Side-chain replacements in a minibinder against a bacterial 2Fe-2S ferredoxin-type domain-containing protein

Target sequence: MTVEVPVGTSMLDALQAAGVEIMYDCLRGECGLCRVRILQADGPVDHRDVFLSPRQRAEGRQMCACVSRIAGPGVTIDC

Starting binder sequence: GVRIRLREEEGFAFFRGLSADQAERAFLELIELAATSERMRRHYERDFERFRGGSLRKRRAYLRQLYNNVRAAQ

Predicted complex (target, then binder):
Amino acid sequence: MTVEVPVGTSMLDALQAAGVEIMYDCLRGECGLCRVRILQADGPVDHRDVFLSPRQRAEGRQMCACVSRIAGPGVTIDC
Amino acid sequence: GVRIRLREEEGFAFFRGLSADQAERAFLELIELAATSERMRRHYERDFERFRGGSLRKRRAYLRQLYNNVRAAQ
Repeated sequence: MTVEVPVGTSMLDALQAAGVEIMYDCLRGECGLCRVRILQADGPVDHRDVFLSPRQRAEGRQMCACVSRIAGPGVTIDC
Repeated sequence: GVRIRLREEEGFAFFRGLSADQAERAFLELIELAATSERMRRHYERDFERFRGGSLRKRRAYLRQLYNNVRAAQ
């Protein structure tokens, strides 16, 4: 399944609009409930959360879908 | 825009076959592993209530997300 994320729309919102159930609460990158596991990314993660450690951000294996973005054309997530 | 590709990893396949009661117990056990703070615990407990009230599809999705959060904490 593939989900398009329009400009100005978060990954979380696009996933929900496509009918993919995702846990969330704060929507501000503070609680970590919207974390998704990244299997492959076509560019670096633009981490905008305040939840992940610097090490977790550098590893590029997860992101907070509510606020963070991919600087690239696509991303594969475990969902 | 970005294109999101969805792929289910093999590690979650075990949870796909659980009964409702088994899934409920698994969710509670995973909360204990995933919650690294009292704040996180309260958020997961709130989501557990959503999980219990949800369809099988919603329950699977929440359980997968929680399982992946435990893996990320390892």

All structures are computed, and every effect on binding reflects how a prediction rates the interface rather than a measurement.

The first mutant changes N to D at binder position 69 and comes out behind the starting design, the initial template, in the prediction. N69, in helix 4, rests against target R35. An acid might seem to suit an arginine, but the mutant has no reliable docked arrangement, so the contacts leave the loss unexplained.

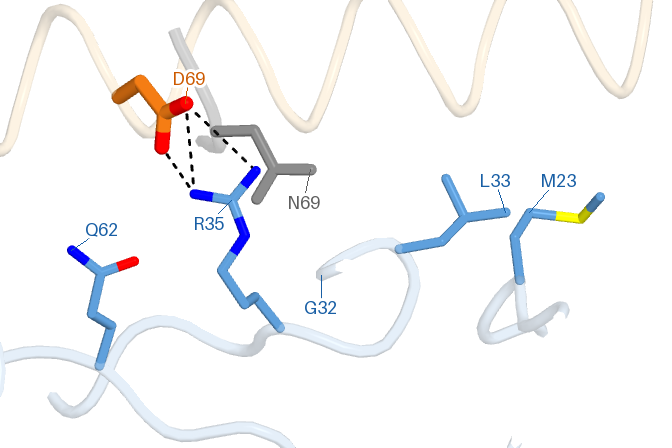
N to D at position 69 near target L33 and R35, with the old side chain gray, the new one orange and target residues blue. The close-ups each come from a single predicted structure, whose polar contacts are dashed; the text counts only contacts that most of the models share.

Replacing R with A at position 64 is predicted to be strongly deleterious. This helix 4 arginine lies against the target's terminal C79 and hydrogen-bonds to its backbone. Alanine has neither the reach nor the donor groups, which may explain why the binder's placement becomes uncertain.

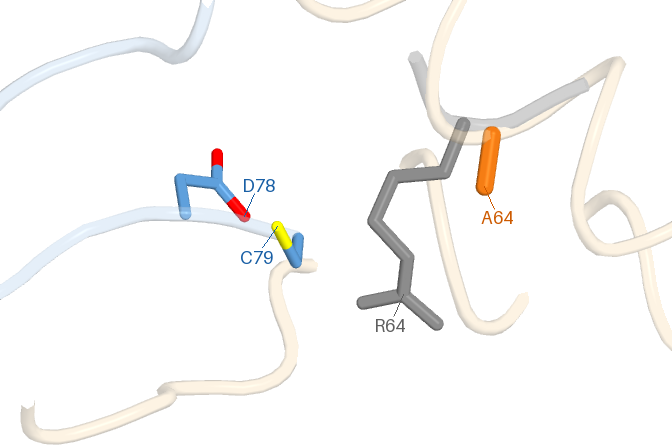
R to A at position 64, with target D78 and C79.

With E to M at position 9, the mutant scores far below the template. E9, in the loop after strand 1, touches target L39 and D78 and bonds to D78 through its backbone. Methionine could in principle preserve these contacts, yet no dependable complex emerges.

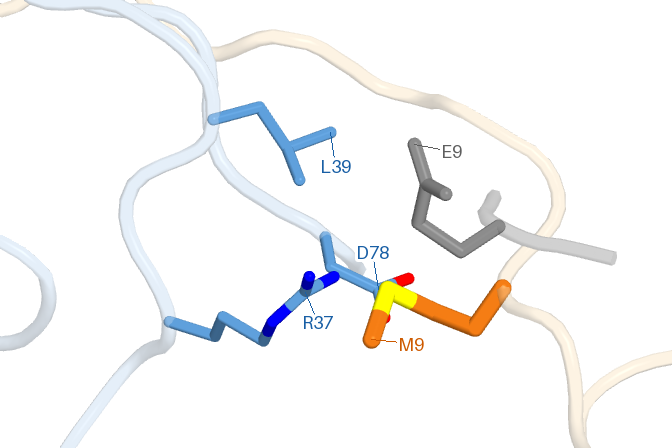
E to M at position 9, overlaid on the template, with target R37, L39 and D78.

The pair L to M at position 6 and R to Q at position 7 comes out behind in the prediction. Both sit in strand 1, which pairs with the target through backbone hydrogen bonds. Binder L6 also contacts target M1 and I77, while binder R7 lies against target L39 and T76. Docking becomes uncertain, and neither replacement can be singled out.

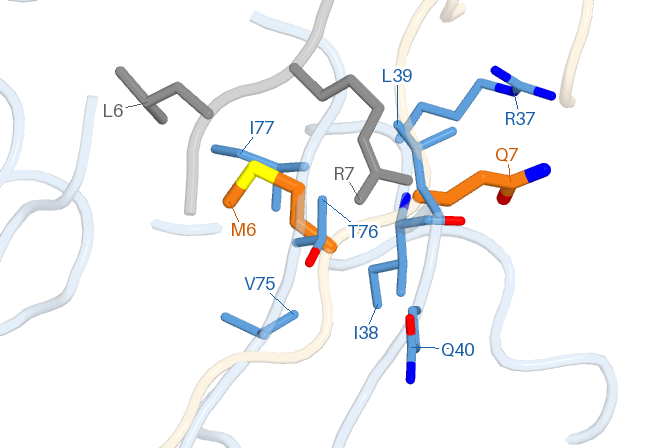
L to M at position 6 and R to Q at position 7, overlaid on the template, with target L39, T76 and I77.

Combining E to D at position 8 with E to P at position 9 is predicted to be deleterious. Binder E8 only grazes target D78 and C79, whereas E9 makes the backbone bond to D78. Proline restricts the loop and lacks an amide hydrogen, a possible cause, although the effects are inseparable and the complex is poorly defined.

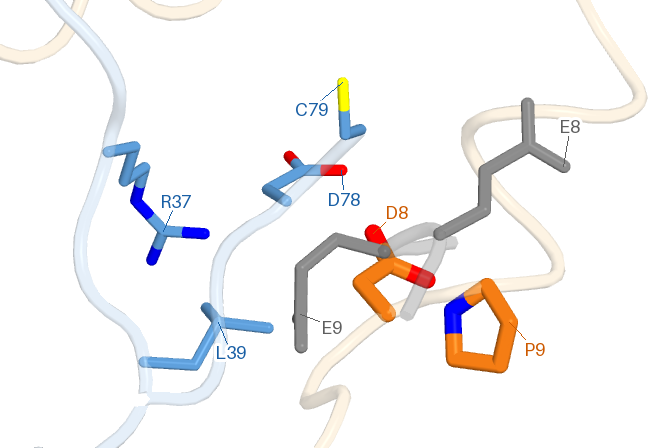
E to D at position 8 and E to P at position 9, overlaid on the template, with target L39, D78 and C79.

A mutant carrying R to E at position 5 and R to W at position 64 scores below the template. Binder R5, in strand 1, forms a salt bridge with target D42, which glutamate would repel, and tryptophan is unlikely to reproduce the bond from R64 to target C79. Either could account for the unsettled docking.

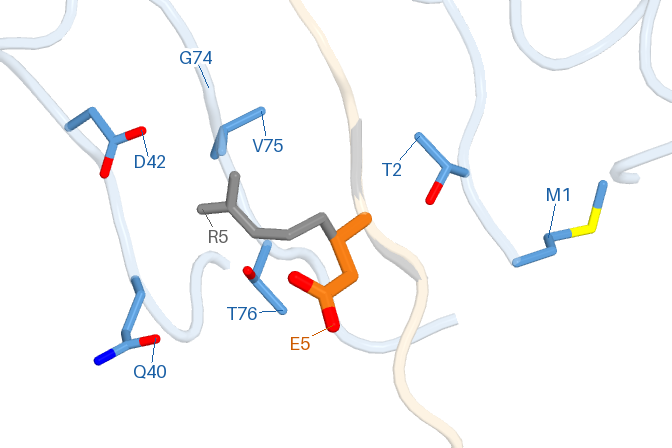
R to E at position 5, with target D42, G74, V75 and T76.

Changing N to H at position 68 puts the mutant far behind in the prediction. N68, in helix 4, sits against target R37 and hydrogen-bonds to target D78. The larger ring may be unable to fit there while keeping that bond, though the mutant is not placed reliably enough to tell.

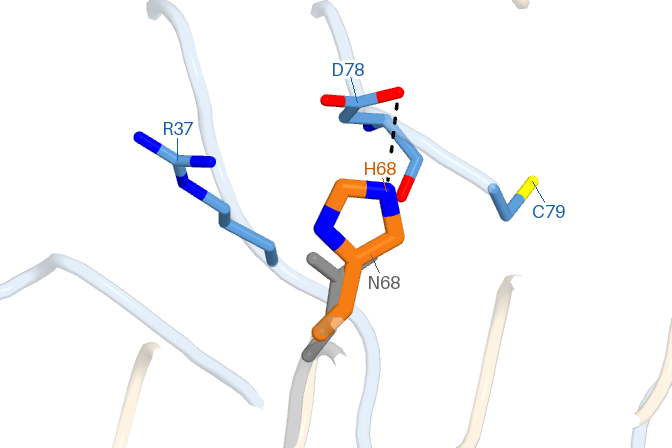
N to H at position 68, with target R37, D78 and C79.

R to Q at position 64 scores far below the template and yields no trustworthy complex. Glutamine can donate hydrogen bonds but is shorter and uncharged. Together with the alanine result, this suggests that reaching target C79 takes arginine's length, its charge or both.

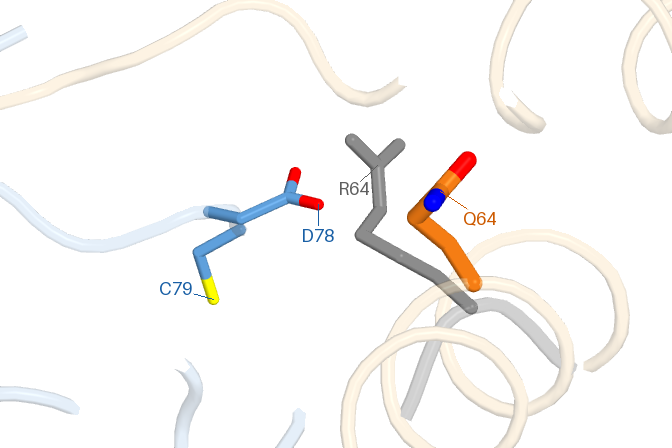
R to Q at position 64, overlaid on the template, with target D78 and C79.

L to V at position 6 is predicted to be neutral. Valine keeps the backbone bond to target M1 and the contacts with M1 and I77, and also touches target C79. A smaller, strand-friendly hydrophobic residue apparently serves about as well, and the template retains leucine.

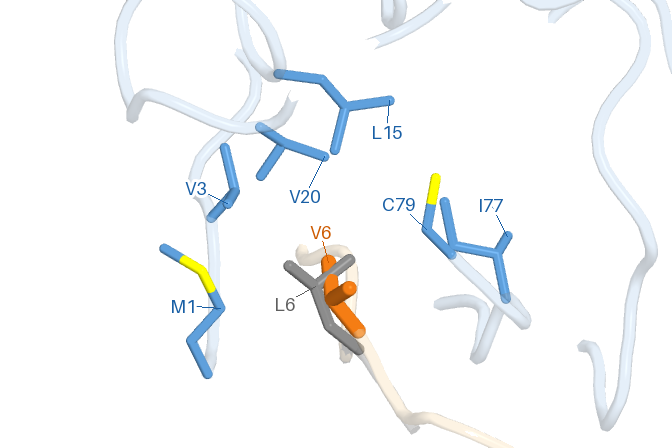
L to V at position 6, with target M1, I77 and C79.

Replacing V with P at position 2 is predicted to be beneficial. In the loop before strand 1, proline keeps the backbone bond to target V5 and trades contact with target G74 for V5 and I70. Its ring may stiffen the chain against these nonpolar residues. Elsewhere, binder I4 gains target I70 and binder L66 gains target M23, while binder I4 and R5 stop packing against target V75 and R64 loses its bond to the C79 backbone. This mutant becomes the template.

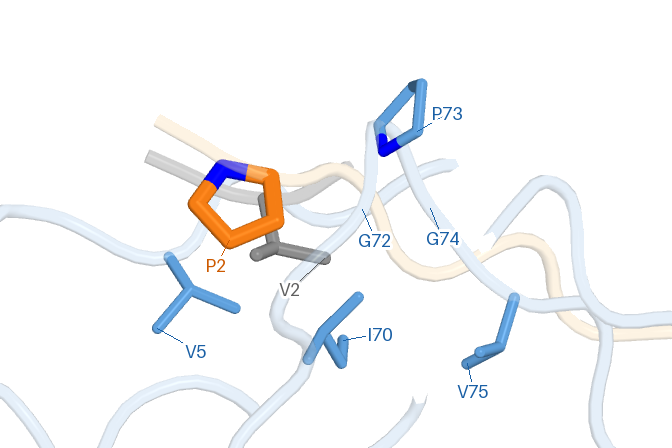
V to P at position 2, with target V5, I70 and G74.

G to A at position 1 with P to N at position 2 comes out behind in the prediction. Where glycine only brushed the target, binder A1 bonds to target R69 and I70. Binder N2 adds a backbone bond to target P73 but gives up proline's packing on V5 and I70, and binder I4 and L66 lose their recently gained contacts. Despite new salt bridges elsewhere, the added polar interactions seem not to repay the lost nonpolar ones.

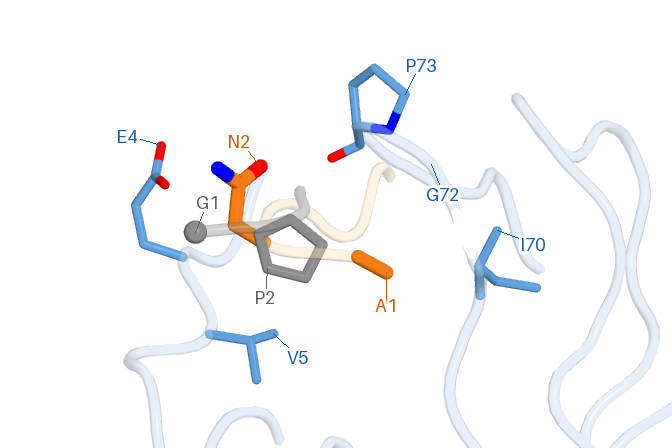
G to A at position 1 and P to N at position 2, with target V5, I70 and P73.

Together, Y to W at position 44 and R to S at position 64 are predicted to be highly deleterious. In the template, helix 3 residue Y44 lies against target L33 and hydrogen-bonds to target R35, and binder R64 now forms a salt bridge with target D78. The mutant removes both the hydroxyl and the charge and docks unreliably. Since other replacements of R64 also fare poorly, tryptophan's share is unknown.

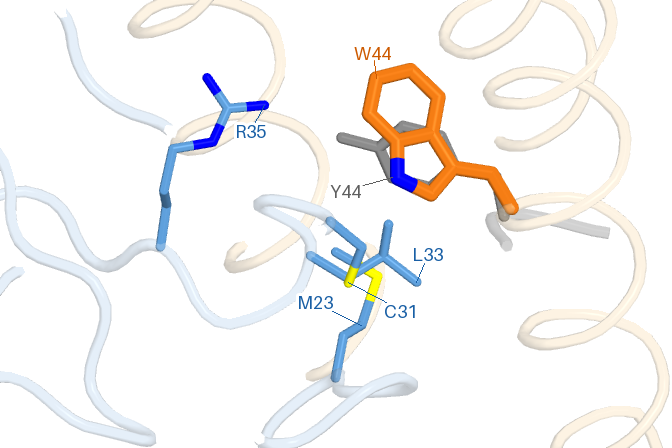
Y to W at position 44, overlaid on the template, with target L33 and R35.

L to Q at position 66 scores far below the template. This helix 4 leucine contacts target M23, and an amide is a poor partner for methionine's nonpolar side chain. The binder's own packing might also suffer, but no firm structure of the complex is available to decide.

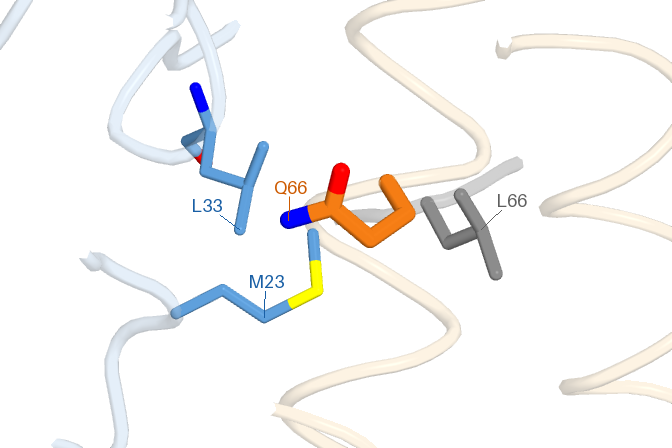
L to Q at position 66, overlaid on the template, with target M23 and L33.

With N to Q at position 69, the mutant comes out ahead in the prediction. Glutamine still rests against target R35 and adds hydrogen bonds to the backbones of target L33 and R35, although binder Q65 loses contact with target I22. The extra methylene probably brings the amide within reach of the backbone, something the short aspartate could not offer. Q69 joins the template.

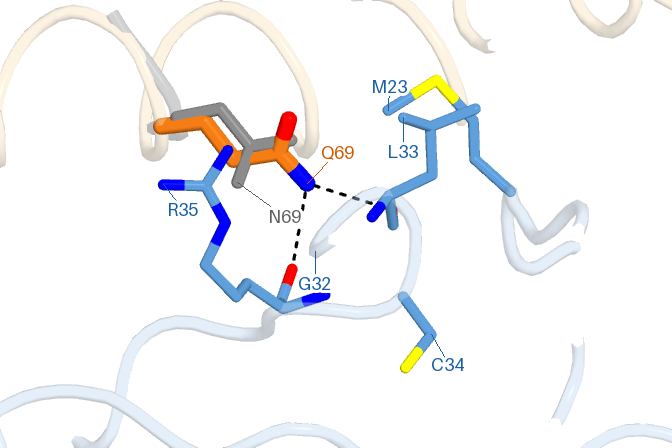
N to Q at position 69, with target L33, C34 and R35.

Changing Y to Q at position 62 is predicted to be very deleterious. Binder Y62, in helix 4, spreads across target E21, I22 and M23. Glutamine lacks that broad aromatic face, a likely reason the binder no longer settles into a defined position.

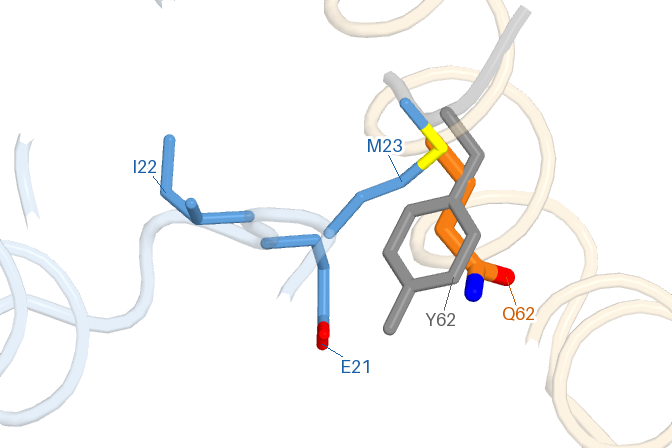
Y to Q at position 62, overlaid on the template, with target E21, I22 and M23.

R to Y at position 64 with Q to N at position 69 falls far behind in the prediction, with uncertain docking. Tyrosine cannot form the salt bridge to target D78, and asparagine restores the residue that lacked the bonds to target L33 and R35. Both plausibly contribute.

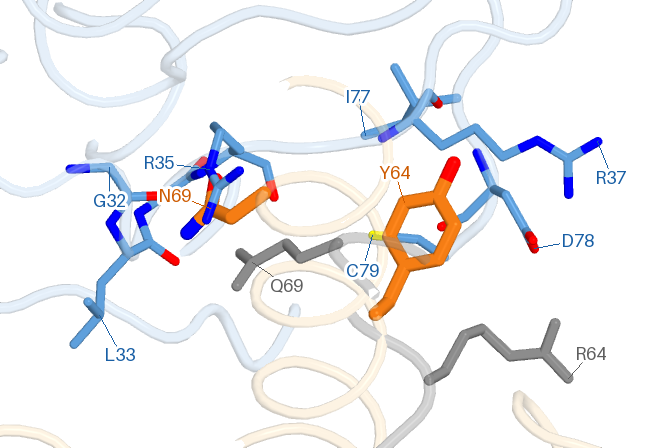
R to Y at position 64 and Q to N at position 69, overlaid on the template, with target L33, R35, D78 and C79.

E to S at position 9 scores far below the template. Serine is presumably too short to keep glutamate's contact with target L39, but the longer methionine also fared badly, and without a credible complex the cause stays open.

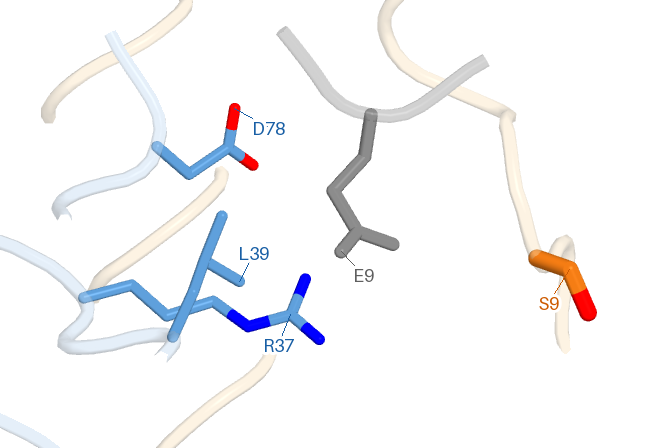
E to S at position 9, overlaid on the template, with target R37, L39 and D78.

E to S at position 9 combined with D to A at position 47 comes out far ahead in the prediction and becomes the template. Binder S9 loses target L39 but keeps the backbone bond to D78 and adds one from its hydroxyl. In helix 3, D47 contacted target M23 and L33 and bonded to the Y24 backbone, whereas A47 touches only M23. Binder Y62 also loses target E21. Because serine alone scores far lower, alanine makes the difference in this background, perhaps by removing a charge from a nonpolar patch. Alanine is not tested alone, so whether serine helps is unknown.

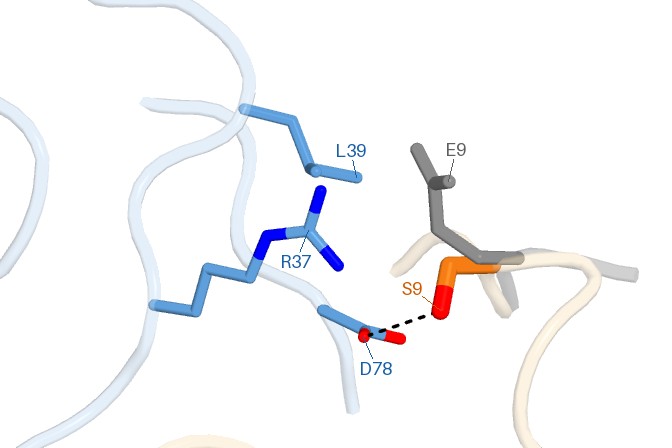
E to S at position 9, with target R37, L39 and D78.

This mutant is the best design overall and scores far above the start, with a confidently predicted interface. It carries V to P at position 2, E to S at position 9, D to A at position 47 and N to Q at position 69.

Final binder sequence: GPRIRLRESEGFAFFRGLSADQAERAFLELIELAATSERMRRHYERAFERFRGGSLRKRRAYLRQLYNQVRAAQ

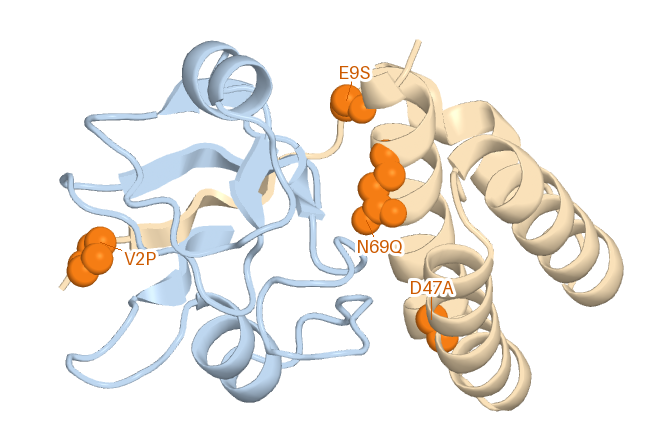
The final complex, with the target pale blue, the binder pale orange and side chains that differ from the start as orange spheres.

The predictions favor a binder whose first strand pairs with the target's terminal strands, with proline at position 2 and hydrophobic residues at 4 and 6, where leucine and valine are comparable. Around target M23 and L33, they favor an aromatic residue at binder position 62, leucine at 66 and a small, uncharged residue at 47, at least alongside S9. The polar anchors are binder R64 and N68 at target D78, and Q69 at the backbone of L33 and R35. The predictions disfavor replacing R64, histidine at 68, aspartate at 69, glutamine at 62 or 66, and methionine or serine at 9 while D47 remains.